Stepwise mutation of a nanobody against a phosphohexomutase domain

The target is an alpha-D-phosphohexomutase alpha/beta/alpha domain-containing protein, possibly just one domain of it: MAPKFGTSGLRGLVTELDERCVGDHVGAFIAACQTGTGLFVGHDLRDSSPDIARMVMNAARACGLQVTDCGAVPTPALALASTSTDAAAVMITGSHIPADRNGLKFYTPNGEITKADEAAIVATLGGRA

The starting binder is a nanobody (VHH): QVQLQESGGGLVQPGGSLRLSCIASGRTIDNYELGWFRQVPGKERTFVSGIVISGGDKYYVNSVKGRFTISRDRAKNTVYLQMNSLKPEDTAVYYCAAWDDDSKDEYWGQGTQVTVSS

Folding the sequences together gives this model.
Amino acid sequence: MAPKFGTSGLRGLVTELDERCVGDHVGAFIAACQTGTGLFVGHDLRDSSPDIARMVMNAARACGLQVTDCGAVPTPALALASTSTDAAAVMITGSHIPADRNGLKFYTPNGEITKADEAAIVATLGGRA
Amino acid sequence: QVQLQESGGGLVQPGGSLRLSCIASGRTIDNYELGWFRQVPGKERTFVSGIVISGGDKYYVNSVKGRFTISRDRAKNTVYLQMNSLKPEDTAVYYCAAWDDDSKDEYWGQGTQVTVSS
Repeated sequence: MAPKFGTSGLRGLVTELDERCVGDHVGAFIAACQTGTGLFVGHDLRDSSPDIARMVMNAARACGLQVTDCGAVPTPALALASTSTDAAAVMITGSHIPADRNGLKFYTPNGEITKADEAAIVATLGGRA
Repeated sequence: QVQLQESGGGLVQPGGSLRLSCIASGRTIDNYELGWFRQVPGKERTFVSGIVISGGDKYYVNSVKGRFTISRDRAKNTVYLQMNSLKPEDTAVYYCAAWDDDSKDEYWGQGTQVTVSS
């Protein structure tokens, strides 16, 4: 089953959250949304989360952003770092879903992405040929 | 409407230990993401340690791993931070925080000073 994207972020099987899929969504997020001073990246304690975080950081650096690797942090701490420094953030977390899955939550400097942000990201993904 | 009050700060020599307590009132801590932050004058508050609701996973910033331990006592509605092997770099005001993920409200204590100096 293909990963699903919405305001709650990108979620899917770990095997489907590969460098192409993660990179496409991170790139679209950066292109479509306000990212402020740079990008904070954090992750939960799932075994798959550090490698997905690496993919996110590589994609963001390829887009020219300043990237701060926060390591393992809880979602609220990452969200605070984002809003208090006028920066974007990506949180890799599976929350309650099975261990063979994971997810990415996207934050602008104003908080979690909105419906408008989602639409802009989706349009950017569809326009990338 | 949870209210948080920290205690247990003070002056300690390098290598010493302190135990911070954060007593919550108004509401049970069971429904909050919980954490400790610290702030050095002139800098932003930074994350130290946290406990998430789901699964009770405990998080630590790398600089404190192996030295600090977060815990909670649901019966006493209290969050603790046991700080061992303290270093001068740990000197800061320590804040207890709680987040309600549903309302997105955040709650903070008043802070407790920890000073590590010879």

The site includes a largely nonpolar patch, formed by target loop residues L45, A72, V73 and P74 and helix residues P76, A77 and L80. Nearby lie the target's polar and charged T7, R11, T75, T93, H96, K105 and E112. At the start, the binder's Y59 covers the loop part of the patch, while its F37, F47, W99 and W108 lie along the helix.

Residues are numbered sequentially along each chain, not by an antibody scheme. All structures and binding outcomes here come from computation, and none has been measured in an experiment.

The first mutant is Y59->F, in CDR2, where the tyrosine rests against target L45, A72, V73 and P74. Computed binding goes down, and the starting design is kept. The mutant cannot be placed reliably on the target. Since phenylalanine lacks only the hydroxyl of tyrosine, that group probably helps to seat the ring.

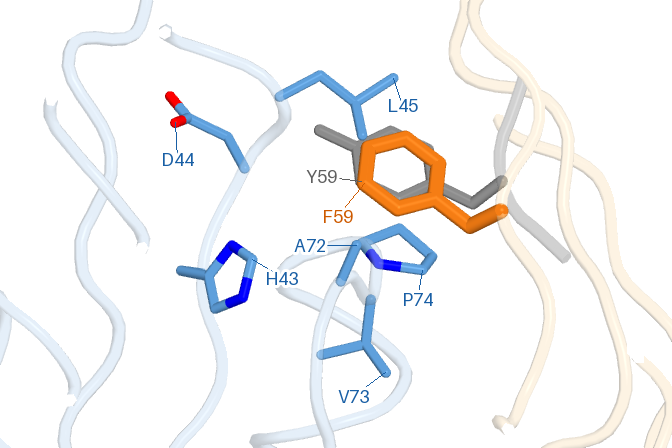
Y59->F beside target L45, A72, V73 and P74, with the old side chain in gray, the new one in orange and target residues in blue. Each close-up shows one of several predicted models, with close polar atoms joined by dashes; the text follows the consensus of the predictions, so the two can differ.

D100->N changes a CDR3 aspartate that has no lasting contact with the target. The mutation is predicted to boost binding, and this becomes the best design so far. The asparagine has no stable partner either, so contacts do not explain the gain. Removing a negative charge may alter the shape or electrostatics of the loop.

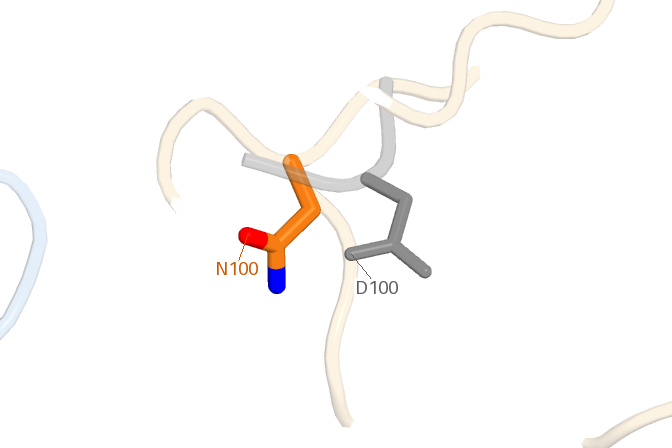
D100->N, with the old binder laid onto the new pose and no target residue near enough to draw.

D57->G/D102->N replaces two more aspartates. In CDR2, D57 only grazes target L45, while in CDR3, D102 forms a salt bridge with target R11 and a hydrogen bond to H96. The mutant ranks higher, and both mutations are carried forward with N100.

G57 still just brushes L45. N102 gives up the salt bridge but keeps the hydrogen bond and now lies against H96, while binder K104 fits less closely against target E112. A neutral neighbor may suit H96, or glycine may relax CDR2, but neither mutation can be credited alone.

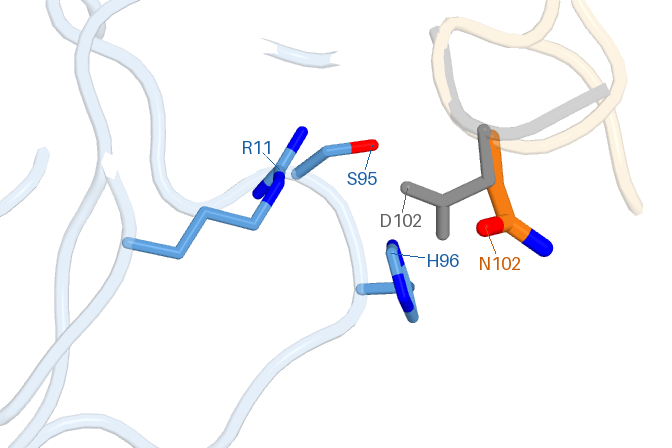
D102->N beside target R11, S95 and H96.

Y59->W puts a larger ring in place of the tyrosine, which now touches target D44, L45, A72, V73 and P74. This mutant is predicted to bind more weakly and is set aside. Tryptophan keeps L45, V73 and P74 but loses D44 and A72. In CDR3, D101 gains a hydrogen bond to target T93, and N102 gains one to R11 while losing its close fit with H96. The bulkier ring probably matches the patch less well and shifts the binder.

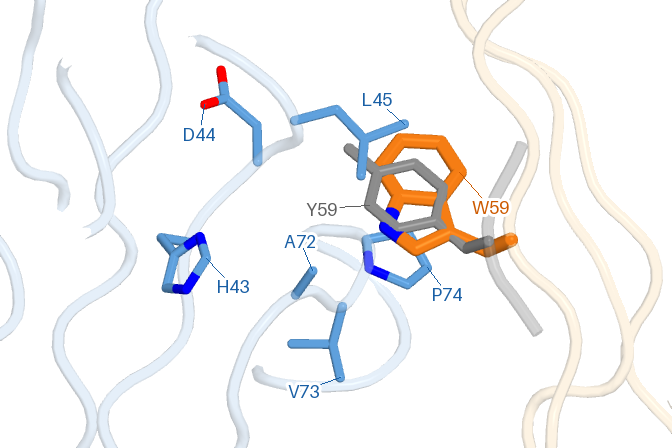
Y59->W among target D44, L45, A72, V73 and P74.

Y59->D replaces the same tyrosine, lying across target L45 and A72 to P74, with a short acidic side chain. Computed binding falls steeply, and no dependable pose emerges. A likely reason is that aspartate leaves the nonpolar surface uncovered and brings a negative charge near target D44.

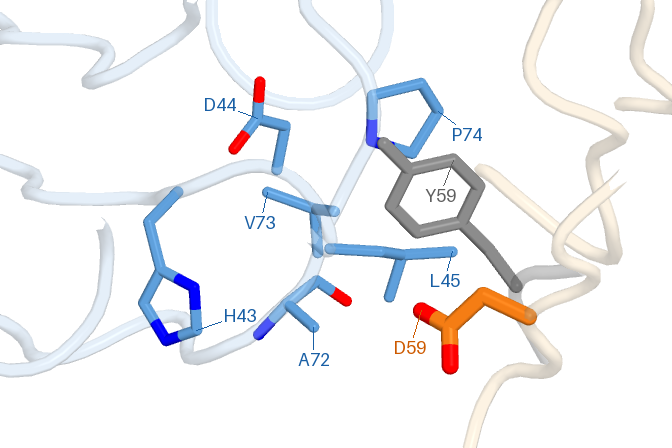
Y59->D laid onto the earlier design's pose, near target D44, L45, A72, V73 and P74.

W99->F/K104->Y alters two CDR3 residues. W99 leans on target P74 and P76, and K104 forms a salt bridge with target E112. The pair is predicted to be very harmful, and the model cannot settle on a placement. A smaller ring would cover less of the prolines, and tyrosine cannot form a salt bridge, but this mutant does not separate the two effects.

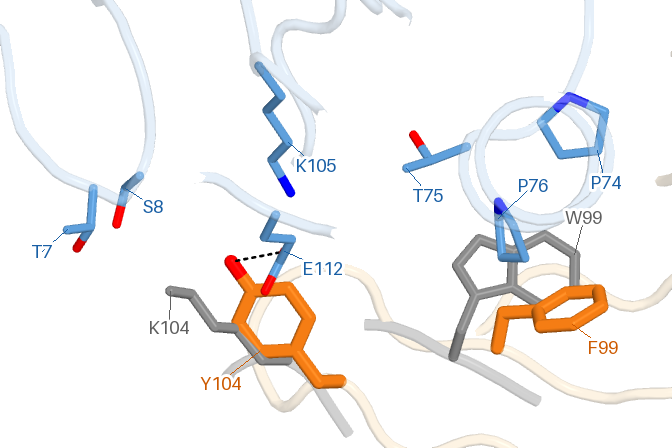
W99->F/K104->Y with target T7, S8, P74, P76 and E112.

K104->Y alone keeps the tryptophan and changes only the lysine paired with target E112. It ranks far lower than the best design so far. The tyrosine still touches E112, and binder D101 gains a hydrogen bond to target T93, but the salt bridge is gone. This position appears to need a positive charge. Because this mutation is enough for a large loss, the effect of W99->F remains unknown.

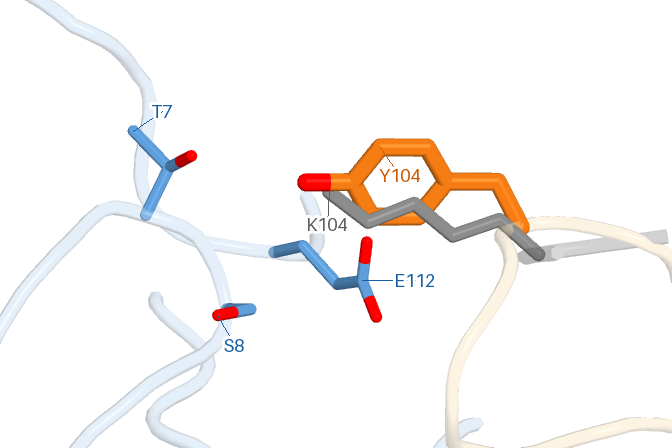
K104->Y beside target T7, S8 and E112.

D101->N neutralizes a CDR3 aspartate that hydrogen-bonds to target T75 and sits against T75 and K105. The mutation is predicted to diminish binding, so D101 stays. Asparagine preserves the interactions with T75 but loses K105, which suggests that the negative charge helps to hold the target lysine close. The same substitution can thus have opposite effects at neighboring positions, here 100 and 101.

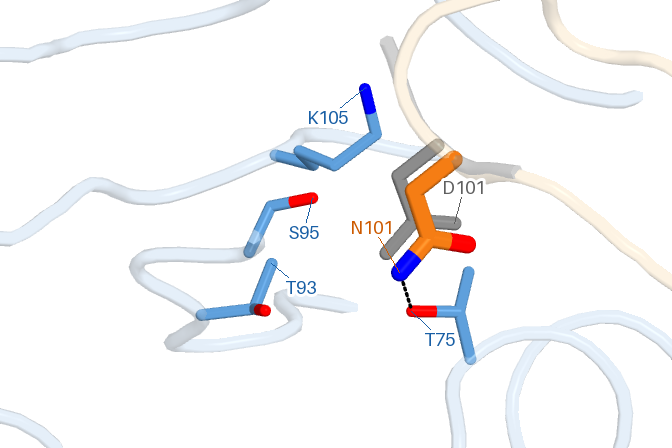
D101->N among target T75, T93, S95 and K105.

K58->Y changes a CDR2 lysine that makes only glancing contact with target L45. The mutant ranks lower. Tyrosine engages L45 no better, and a new hydrogen bond from binder D101 to target T93 does not rescue it. The contacts offer no clear cause for the loss.

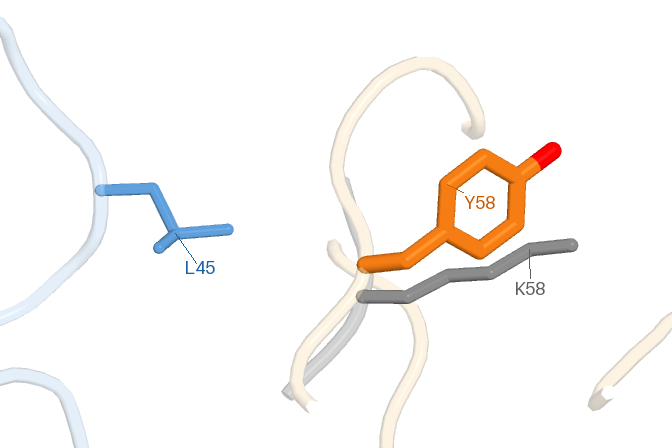
K58->Y near target L45.

E33->M/D101->Q combines a mutation in CDR1, where E33 just reaches target P74, with another replacement of the aspartate that meets target T75 and K105. Computed binding goes down sharply, and the pose is too uncertain to read. Losing the charge at position 101 may contribute, as it seems to with asparagine, but the longer glutamine or the methionine could also be responsible.

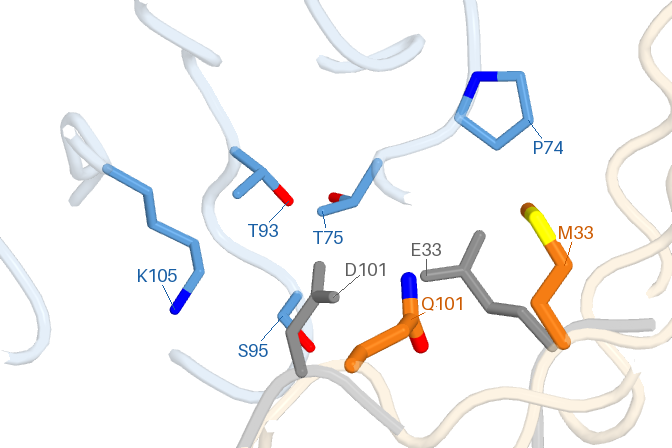
E33->M/D101->Q laid onto the earlier design's pose, with target P74, T75, T93 and K105.

Y59->D/N102->D removes the ring that covers target L45 and its neighbors, and restores aspartate where N102 hydrogen-bonds to target H96. The mutant is predicted to bind far more weakly, with no trustworthy placement. Y59->D already causes a large loss by itself, so little can be inferred about position 102.

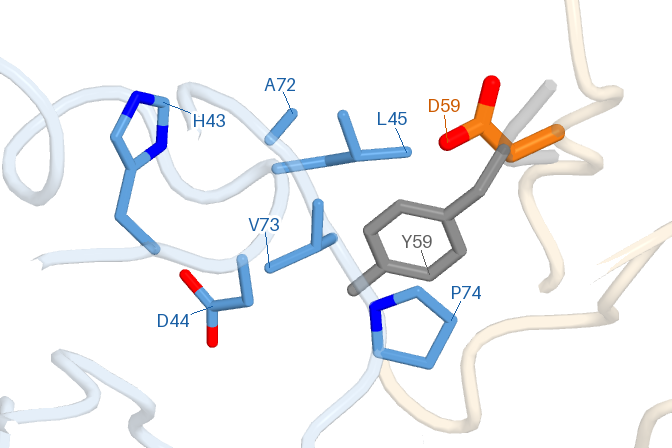
The Y59->D mutation of this pair, near target D44, L45, A72, V73 and P74.

G57->A adds a methyl group to the CDR2 glycine that skims target L45. It is predicted to diminish binding greatly. Alanine makes the same marginal contact, so the interface gives no direct explanation. Glycine can adopt backbone angles that are costly for other residues, and the loop may benefit from that freedom. This would also fit the earlier gain when D57 is replaced as part of a pair.

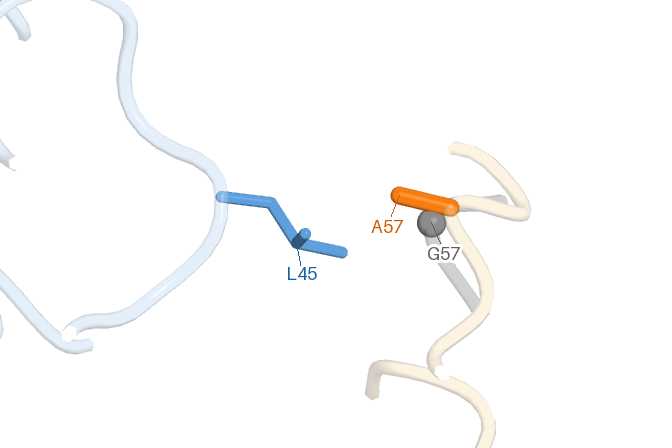
G57->A near target L45.

Y59->F comes up again, now in the design carrying G57, N100 and N102, where the tyrosine contacts target D44, L45, A72, V73 and P74. It ranks far lower and again has no well-defined pose. With phenylalanine, tryptophan and aspartate all disfavored, the position seems to need both the size of the tyrosine ring and its hydroxyl, although no hydrogen bond is identified for that group.

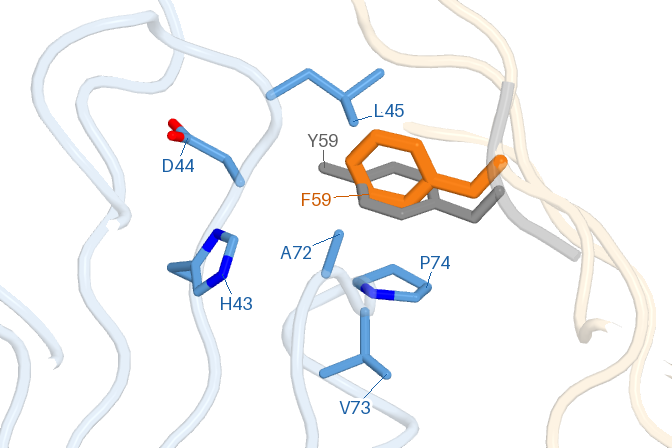
Y59->F beside target H43, D44, L45, A72, V73 and P74.

N102->L places a nonpolar side chain where asparagine rests on target H96 and hydrogen-bonds to it. The mutation is predicted to be helpful and joins the best design so far. Leucine loses the hydrogen bond but nestles among target R11, S95, H96 and I97. Binder I53 now meets H96 as well, and D101 adds a hydrogen bond to target T93. That bond also appears in lower-ranking mutants, so the broader packing around leucine is the likelier source of the gain.

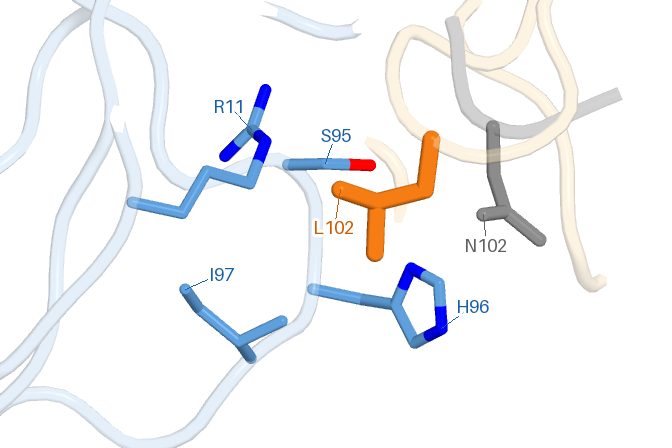
N102->L among target R11, S95, H96 and I97.

N100->D/K104->Y is made on this new design. N100 lightly touches target S95 and H96. K104 forms its salt bridge with target E112, lies against S8 and hydrogen-bonds to T7, including its backbone. Computed binding drops a long way, and the mutant cannot be positioned with confidence. Both mutations are plausible causes, since one undoes an earlier gain and the other is strongly disfavored alone.

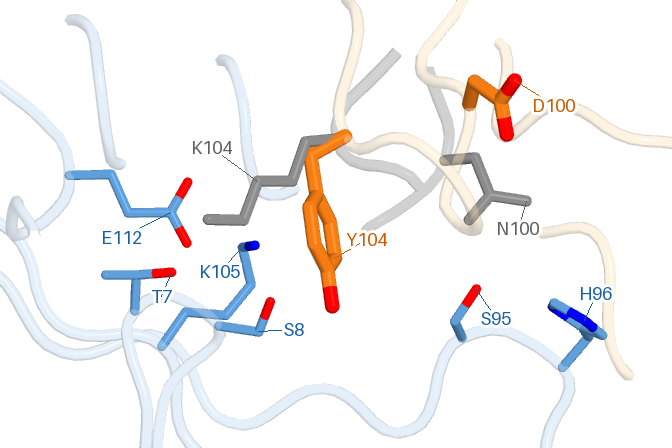
N100->D/K104->Y laid onto the earlier design's pose, with target T7, S8, S95, H96 and E112.

The best design overall carries D57->G/D100->N/D102->L. It is predicted to bind far more tightly than the start, and its interface is modelled with confidence. Its sequence is: QVQLQESGGGLVQPGGSLRLSCIASGRTIDNYELGWFRQVPGKERTFVSGIVISGGGKYYVNSVKGRFTISRDRAKNTVYLQMNSLKPEDTAVYYCAAWNDLSKDEYWGQGTQVTVSS

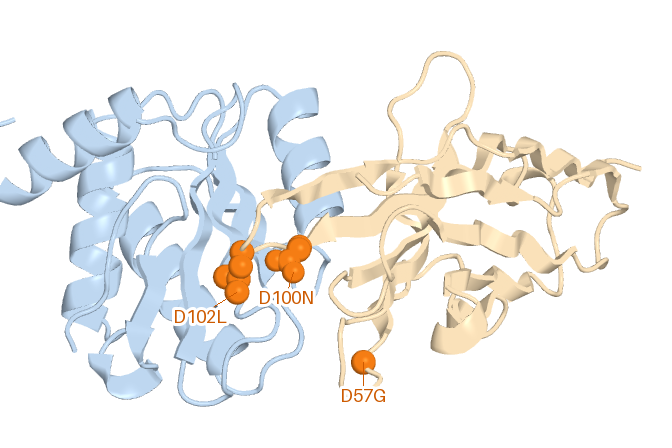
The whole final complex, with the target in pale blue, the binder in pale orange and the mutated positions 57, 100 and 102 as orange spheres.

For this target, the predictions favor a binder that covers the nonpolar patch with aromatic side chains. Tyrosine at position 59 suits target L45 and A72 to P74 better than any replacement tried. Binder W99 covers target P74 and P76, framework F37 and F47 extend the cover to A77 and L80, and binder E44 meets target S84, although none of these four is tested alone.

In CDR3, the predictions favor aspartate at 101, facing target T75, T93 and K105, and lysine at 104, facing target T7, S8 and E112. Between them, position 102 does best with a nonpolar leucine against the target's H96 loop. At the margins, neutral asparagine at 100 and glycine at 57 are preferred despite making little contact. The changes to avoid are replacing Y59, removing the charge at 101 or 104, giving position 57 even a methyl group, and exchanging K58 for tyrosine.